Fitting a minibinder to a DjlA N-terminal domain

How can a small protein cover a helical surface where greasy and aromatic side chains lie among amides and charges? It must bury the former without depriving the latter of partners. That is the problem posed by this target, a co-chaperone DjlA N-terminal domain-containing protein from Bacteroidota. All structures and binding outcomes here are computed predictions, not measurements.

Target: MSQINFKQAVYAAMVAVAGEDEEVTKQEQRRVDTVFDHFMKLGDKEKKGVMDIWKAKQKDEFTKFVVSELKAYPKPDQMEAYMRIAQYINYAKNEYNQSSNVKLENGVDKARIEITKYWDRANVIKEQLDFTAIEYNAFIQKK

Starting binder, 89 residues: MSLFAEIIKEAGLTEEQAFNKLQKAFSSLAKKGYKGLSLADQMFINEVSYPTSELYQLFKNILSPKRRKAFIEMIKKGDKIIYEEIKKH

In silico complex, binder last:
């Protein structure tokens, strides 16, 4: 049975991708909030509810929690959640490129290392969800 | 393999067609902003802008060196548009 609503589950998924080992830094928290609020709406109490769960769990436990909560929703909702993760990672890439001297032609430097970590975490989540790459690509083509 | 990459491979685009497709997508981004794009256009731009993606590599390989430089500049401008749009709210 679901402990959080769908928007909270999407927010939690972003936190799972953004957060390092034991904590989410204030800077990482701002980035999550900036991206999430651009696409969806969630109240401060609901966000705090997610962050209280994050604080109560080890990183791997939180990721498993996020997967479990997302699997309670239909495939289109799971695909939307993954899409929002992908948008978060793209924003992180954009932010990094604005603040560094790394050239896009050599974009294998710092940006690749950091963004690869986010994609690795996103893939751990995606691999456990109930949709295929073909289904996801069809989903984004419809909109 | 992404659906975009499959479509581009099957289309057999000439260099000019590939460049025009990129130019149209990034011009639409500049005109409408990121949130104003269709979901498909958002995801296309995200994927084609990421240098390790199959889609980026397909376009890079079709384009001449001159147009590759133009493609890179489109990506840089697009990244800035997306960053500033999302940051503003």
């Amino acid at each position: 049975m679901s402990q959080i609503n769908f928007k909270q589950a999407v927010y939690a998924a972003m936190v799972a991708v953004a957060g390092e080992d034991e904590e989410v830094t204030k800077q990482e928290q701002r980035r999550v909030d900036t991206v999430f609020d651009h696409f969806m709406k969630l109240g401060d109490k609901e966000k705090k509810g997610v962050m209280d769960i994050w604080k109560a769990k080890q990183k791997d436990e939180f990721t498993k929690f996020v997967v479990s909560e997302l699997k309670a929703y239909p495939k289109p909702d799971q695909m939307e959640a993954y899409m929002r993760i992908a948008q978060y990672i793209n924003y992180a890439k954009n932010e990094y490129n604005q603040s560094s001297n790394v050239k896009l032609e050599n974009g294998v430097d710092k940006a690749r290392i950091e963004i690869t970590k986010y994609w690795d975490r996103a893939n751990v989540i995606k691999e456990q969800l109930d949709f295929t790459a073909i289904e996801y690509n069809a989903f984004i083509q419809k909109k | 393999m992404s659906l975009f990459a499959e479509i581009i491979k099957e289309a057999g685009l000439t260099e000019e067609q590939a460049f025009n497709k990129l130019q149209k997508a990034f011009s639409s981004l500049a005109k409408k902003g990121y949130k104003g794009l269709s979901l498909a256009d958002q995801m296309f731009i995200n994927e084609v802008s990421y240098p390790t993606s199959e889609l980026y590599q397909l376009f890079k390989n079709i384009l001449s060196p001159k147009r590759r430089k133009a493609f890179i500049e489109m990506i840089k401008k697009g990244d800035k548009i997306i960053y500033e749009e999302i940051k503003k709210h």

Each variant is made from, and compared with, the best binder so far, called the parent sequence. Mutations are carried forward only where stated.

In the binder's fifth helix, K80 only grazes the target's Q98. Does K80A make a weaker binder? Not weaker, just about equivalent in the prediction. Alanine also grazes Q98, and the binder's H89 gains a hydrogen bond to the backbone of target D37. The lysine probably contributes little.

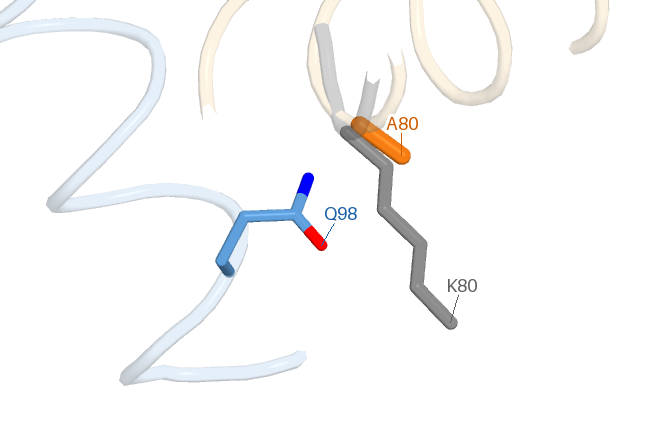
K80A beside target Q98, with the old side chain gray, the new one orange and target residues blue. Dashes in these pictures mark polar contacts in a single prediction; only those that persist from model to model count as bonds in the text.

Further along that helix, I86 nestles against the target's T34, V35, H38, F39 and Y91. Is I86R likely to improve, impair or maintain binding? It is predicted to impair it, and the binder has no reliable placement. A long, charged side chain presumably suits this largely nonpolar pocket poorly.

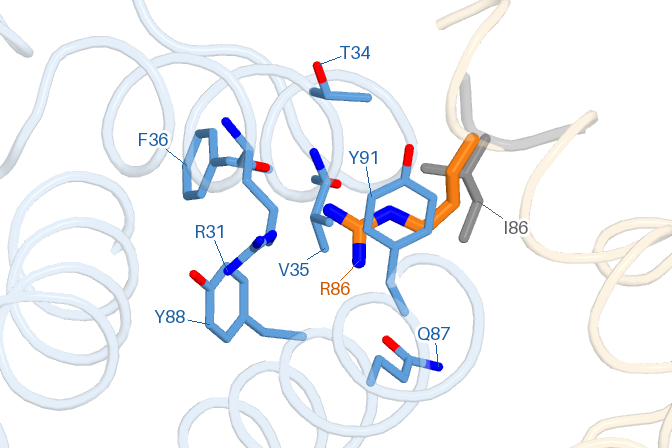
I86R laid onto the earlier design's pose, near target T34, V35 and Y91.

In the binder's third helix, L39 touches the target's M83, I140 and K143, forming a backbone hydrogen bond with the last. Would L39N change binding? Yes, it is predicted to be far stronger, and this becomes the parent sequence. Asparagine keeps M83 and I140 but loses K143, while the binder's D79 gains a hydrogen bond to target N94. These small shifts do not explain so large a gain.

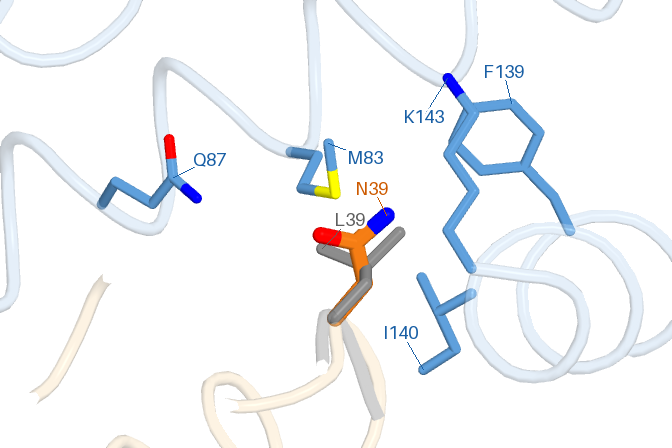
L39N with target M83, I140 and K143.

The binder's loop residue P51 rests on the target's R112. Is P51W an improvement? No, it is a predicted step backward. Tryptophan hardly reaches R112. The binder gains contacts from S49 to target K93 and from I72 to target E105, but its F4 leaves target I140. The bulky ring apparently finds no good seat in these surroundings.

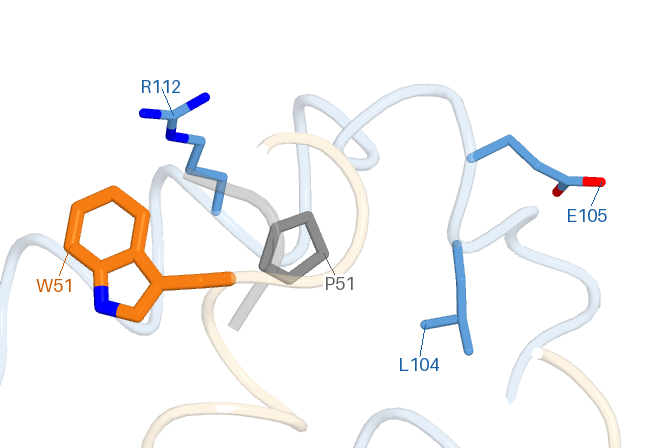
P51W with target L104, E105 and R112.

Binder N39 touches the target's M83 and I140, loop residue Y50 lies against target I115 and W119 and hydrogen-bonds to T116, and K60 in the fourth helix has no steady partner. Is N39L+Y50H+K60E better, worse or the same? Far worse, by prediction, with no dependable pose. Undoing the helpful asparagine is one suspect, but the three effects cannot be separated.

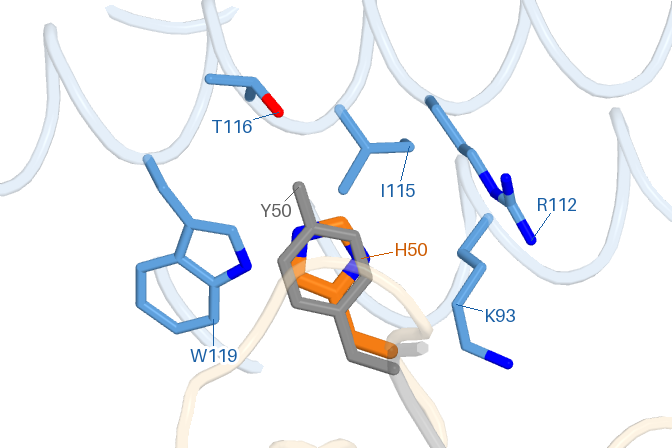
Y50H with target I115, T116 and W119.

Y83, in the binder's fifth helix, spreads across the target's Y91, N94, E95 and Q98. Does Y83N weaken or strengthen the association? It greatly weakens the modelled association, leaving the binder's position uncertain. A short amide probably cannot replace the broad surface of the ring.

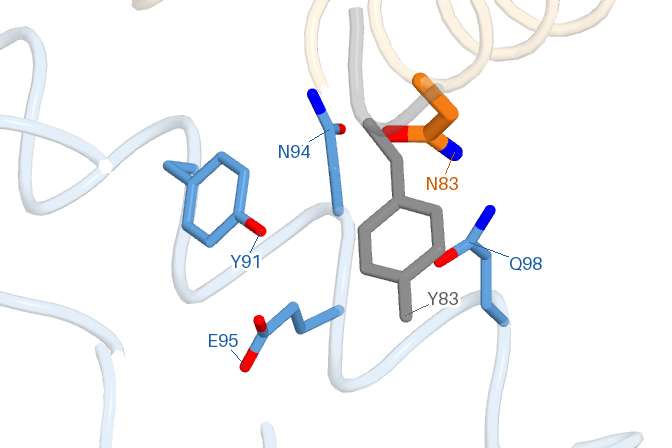
Y83N with target Y91, N94, E95 and Q98.

S49, in the binder's third helix, just brushes the target's K93. Does S49N make a weaker binder? Yes, a far weaker one is predicted, without a settled pose. So light a contact does not explain this, though there may be little room for a larger side chain.

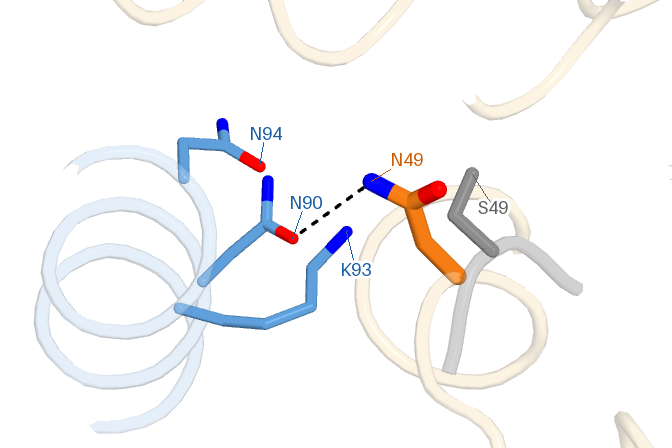
S49N with target N90, K93 and N94.

The binder's F4, in its first helix, leans on target I140, its Y50 meets target I115, T116 and W119, and its terminal H89 touches target D37. Should F4L+Y50R+H89K improve, impair or maintain binding? It is predicted to impair it severely, and no convincing complex emerges. Arginine could be repelled by the target's nearby K93 and R112, but no single mutation can be blamed.

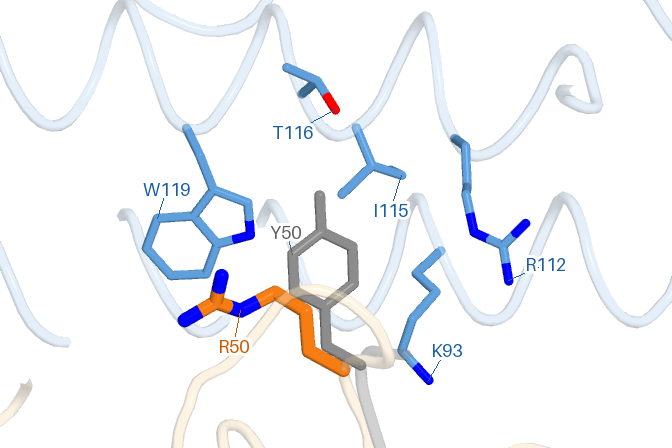
Y50R with target K93, R112 and W119.

E85, in the binder's fifth helix, touches and hydrogen-bonds to the target's H38. Would E85D leave binding any different? Yes, far weaker in the model, with no trustworthy placement. The charge is unchanged, so the cause may be aspartate's shorter reach or its poorer fit in a helix.

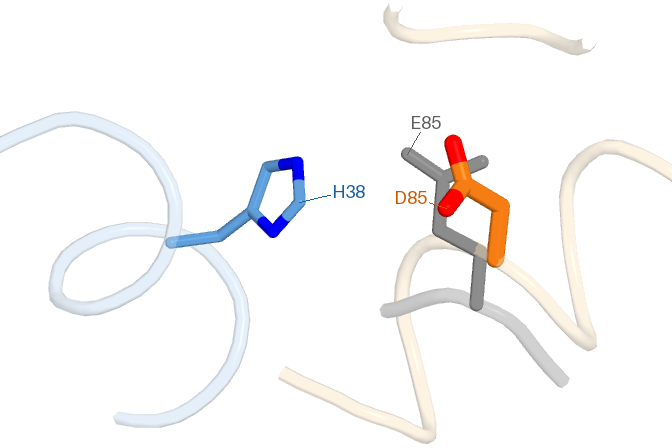
E85D beside target H38.

Binder Y50 still covers the target's I115 and W119 and hydrogen-bonds to T116. Is Y50N an improvement? No, it is a large predicted step backward, and the pose is unresolved. A neutral amide seems to offer too little in exchange for the ring's contacts.

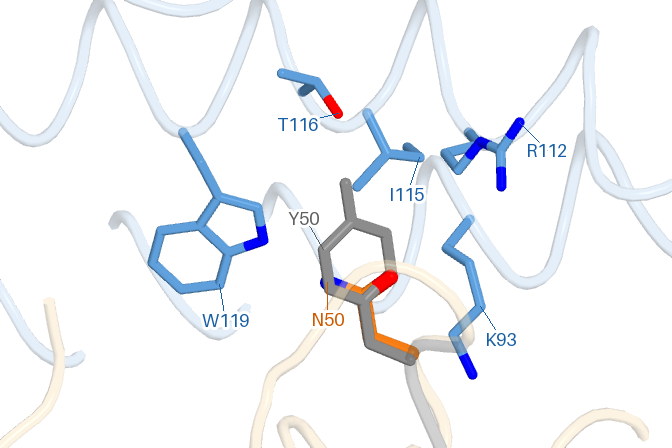
Y50N with target I115, T116 and W119.

Near the binder's N-terminus, L3 tucks against the target's A133, I134 and N137. Is L3F better, worse or the same? The prediction is worse. Phenylalanine keeps only N137, and the hydrogen bond from binder D79 to target N94 disappears. The rigid ring probably fits this patch less closely than leucine.

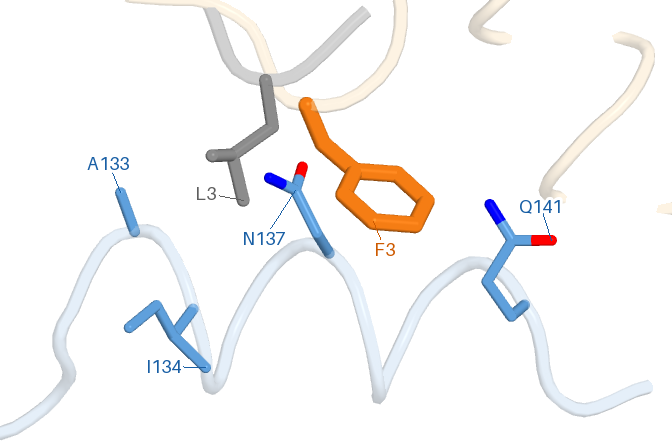
L3F with target A133, I134 and N137.

The binder's loop residue Y34 rests against the target's F39. Does Y34F weaken or strengthen the association? It weakens it sharply in the prediction, and the binder cannot be placed with confidence. Only a hydroxyl is removed, and the parent's contacts do not show why that matters, although polar target residues lie nearby.

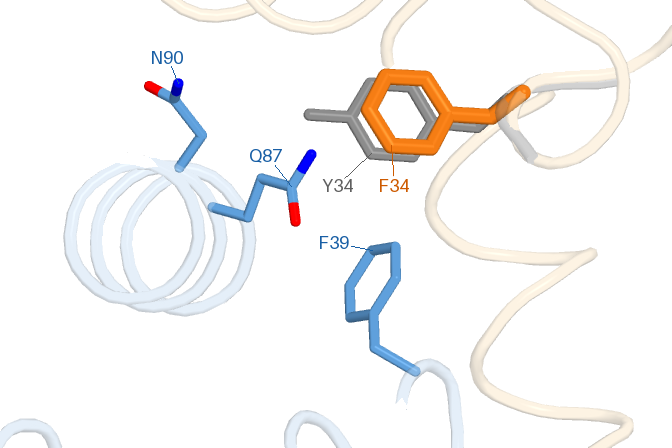
Y34F with target F39, Q87 and N90.

Binder loop residue K35 touches target H38 and hydrogen-bonds to its backbone. Q42, in the third helix, hydrogen-bonds to target Q87, and I82, in the fifth, presses on target N94. Does K35A+Q42R+I82E make a weaker binder? Yes, far weaker by prediction, with no credible pose. Three contacts are altered together, so their separate costs are unknown.

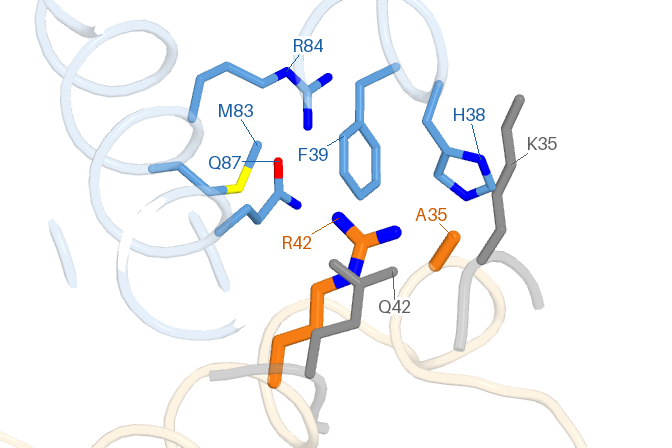
K35A and Q42R laid onto the earlier design's pose, near target H38, R84 and Q87.

Binder I86 still sits among the target's T34, V35, H38, F39 and Y91. With L39N now present, does I86R improve, impair or maintain binding? It is predicted to impair it badly, again without a reliable pose. The pocket seems inhospitable to arginine in both backgrounds.

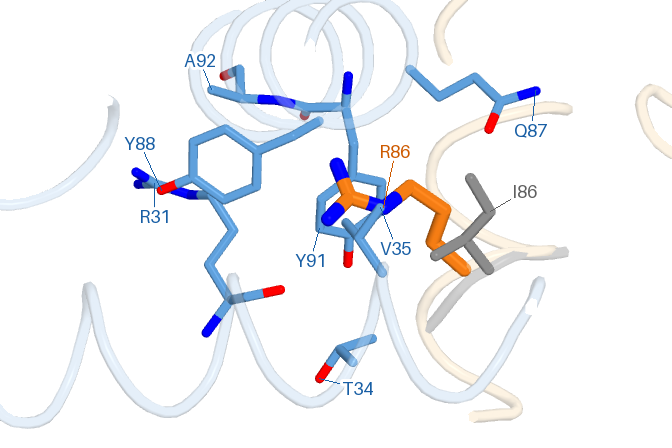
I86R laid onto the earlier design's pose, near target R31, V35 and Y91.

Return to binder Y50 and its target partners I115, T116 and W119. Would Y50D change binding? Yes, it is predicted to be stronger, and this becomes the parent sequence. Aspartate hydrogen-bonds to W119. The binder's M1 backbone gains a hydrogen bond to target Y82, while its E85 loses the one to target H38. Since the similarly sized asparagine fares poorly, negative charge near the target's K93 and R112 is the likely advantage.

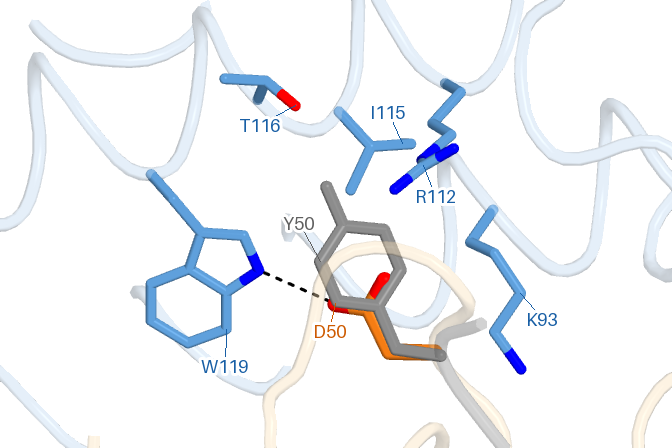
Y50D with target K93, R112 and W119.

Beside the new aspartate, binder P51 only skims the target's K93 and R112. Is P51W an improvement in this setting? No, it is a large predicted step backward, with no well-defined complex. The loop may need proline's rigidity, or the ring may lack room among its present neighbors.

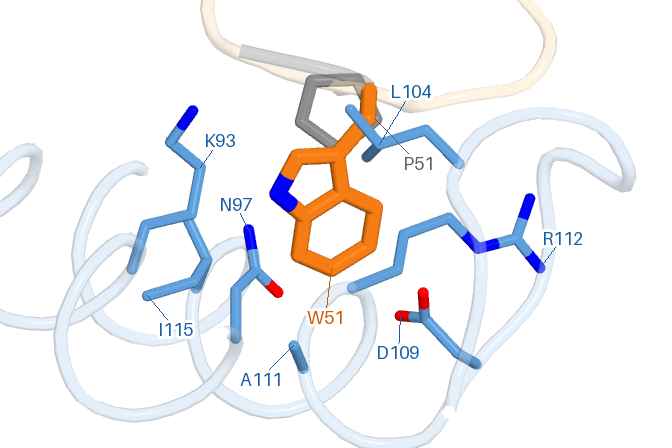
P51W with target K93, R112 and I115.

Binder P51 skims the target's K93 and R112. In the fifth helix, I72 touches target L104, and D79 forms a salt bridge with target K93 and hydrogen bonds with N94 and N97. Is P51W+I72E+D79S better, worse or the same? Better, by prediction, and it becomes the parent sequence. W51 now lies against the target's K93, A111, R112 and I115, hydrogen-bonding to N97 and, through its backbone, to R112. S79 bonds to target N94, N97 and Q98, while E72 has no steady partner.

Elsewhere, binder Y34 leaves target F39 and joins binder N46 in hydrogen-bonding to target Q87. Binder K35 loses its bond to target H38, and binder I82 leaves target N94. Since P51W alone is unfavorable, the accompanying mutations may open space for the ring, perhaps by releasing K93, but neither is tested alone.

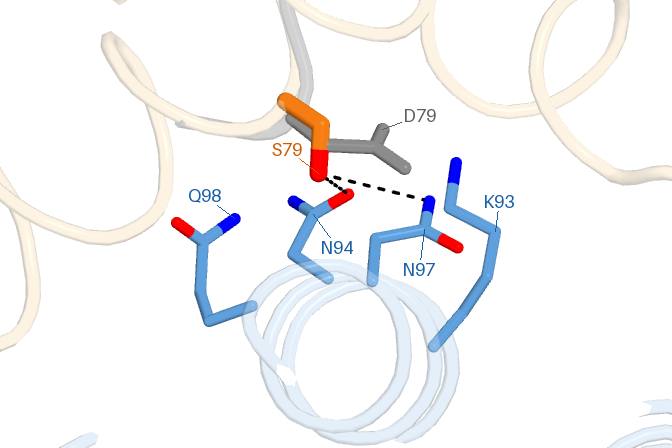
D79S with target K93, N94, N97 and Q98.

The best design overall carries L39N+Y50D+P51W+I72E+D79S. It has a confidently modelled interface and is predicted to bind far better than the starting binder.

Final binder: MSLFAEIIKEAGLTEEQAFNKLQKAFSSLAKKGYKGLSNADQMFINEVSDWTSELYQLFKNILSPKRRKAFEEMIKKGSKIIYEEIKKH

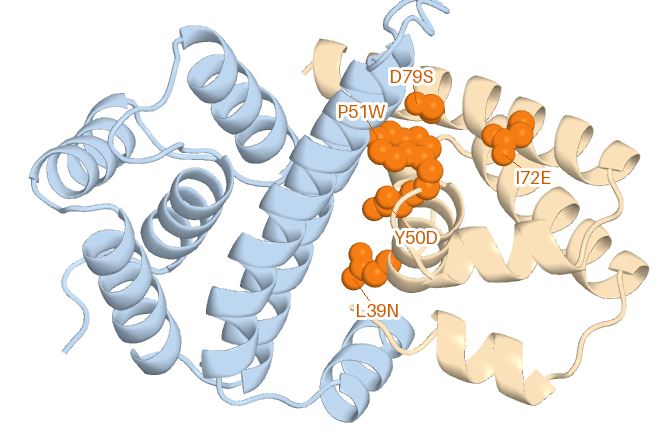
The final complex, with the target pale blue, the binder pale orange and side chains that differ from the start as orange spheres.

What does this target want from a binder? The predictions favor nonpolar and aromatic anchors: binder I86 against target H38 and Y91, binder Y83 across target Y91, N94, E95 and Q98, and binder L3 on target A133, I134 and N137. The binder's F4 and M43 also cover target I140, though neither is varied alone.

Between these anchors, the predictions favor well-placed polar groups: asparagine at binder position 39 beside target M83 and I140, aspartate at 50 by target W119 and K93, and tyrosine at 34, which with binder Q42 and N46 hydrogen-bonds to target Q87. Tryptophan at 51 is favored only in the company of E72 and S79.

The predictions disfavor arginine at binder position 86, asparagine at 49, 50 or 83, phenylalanine at 3 or 34, aspartate at 85, and tryptophan introduced alone at 51. Even chemically conservative mutations can be costly on this surface.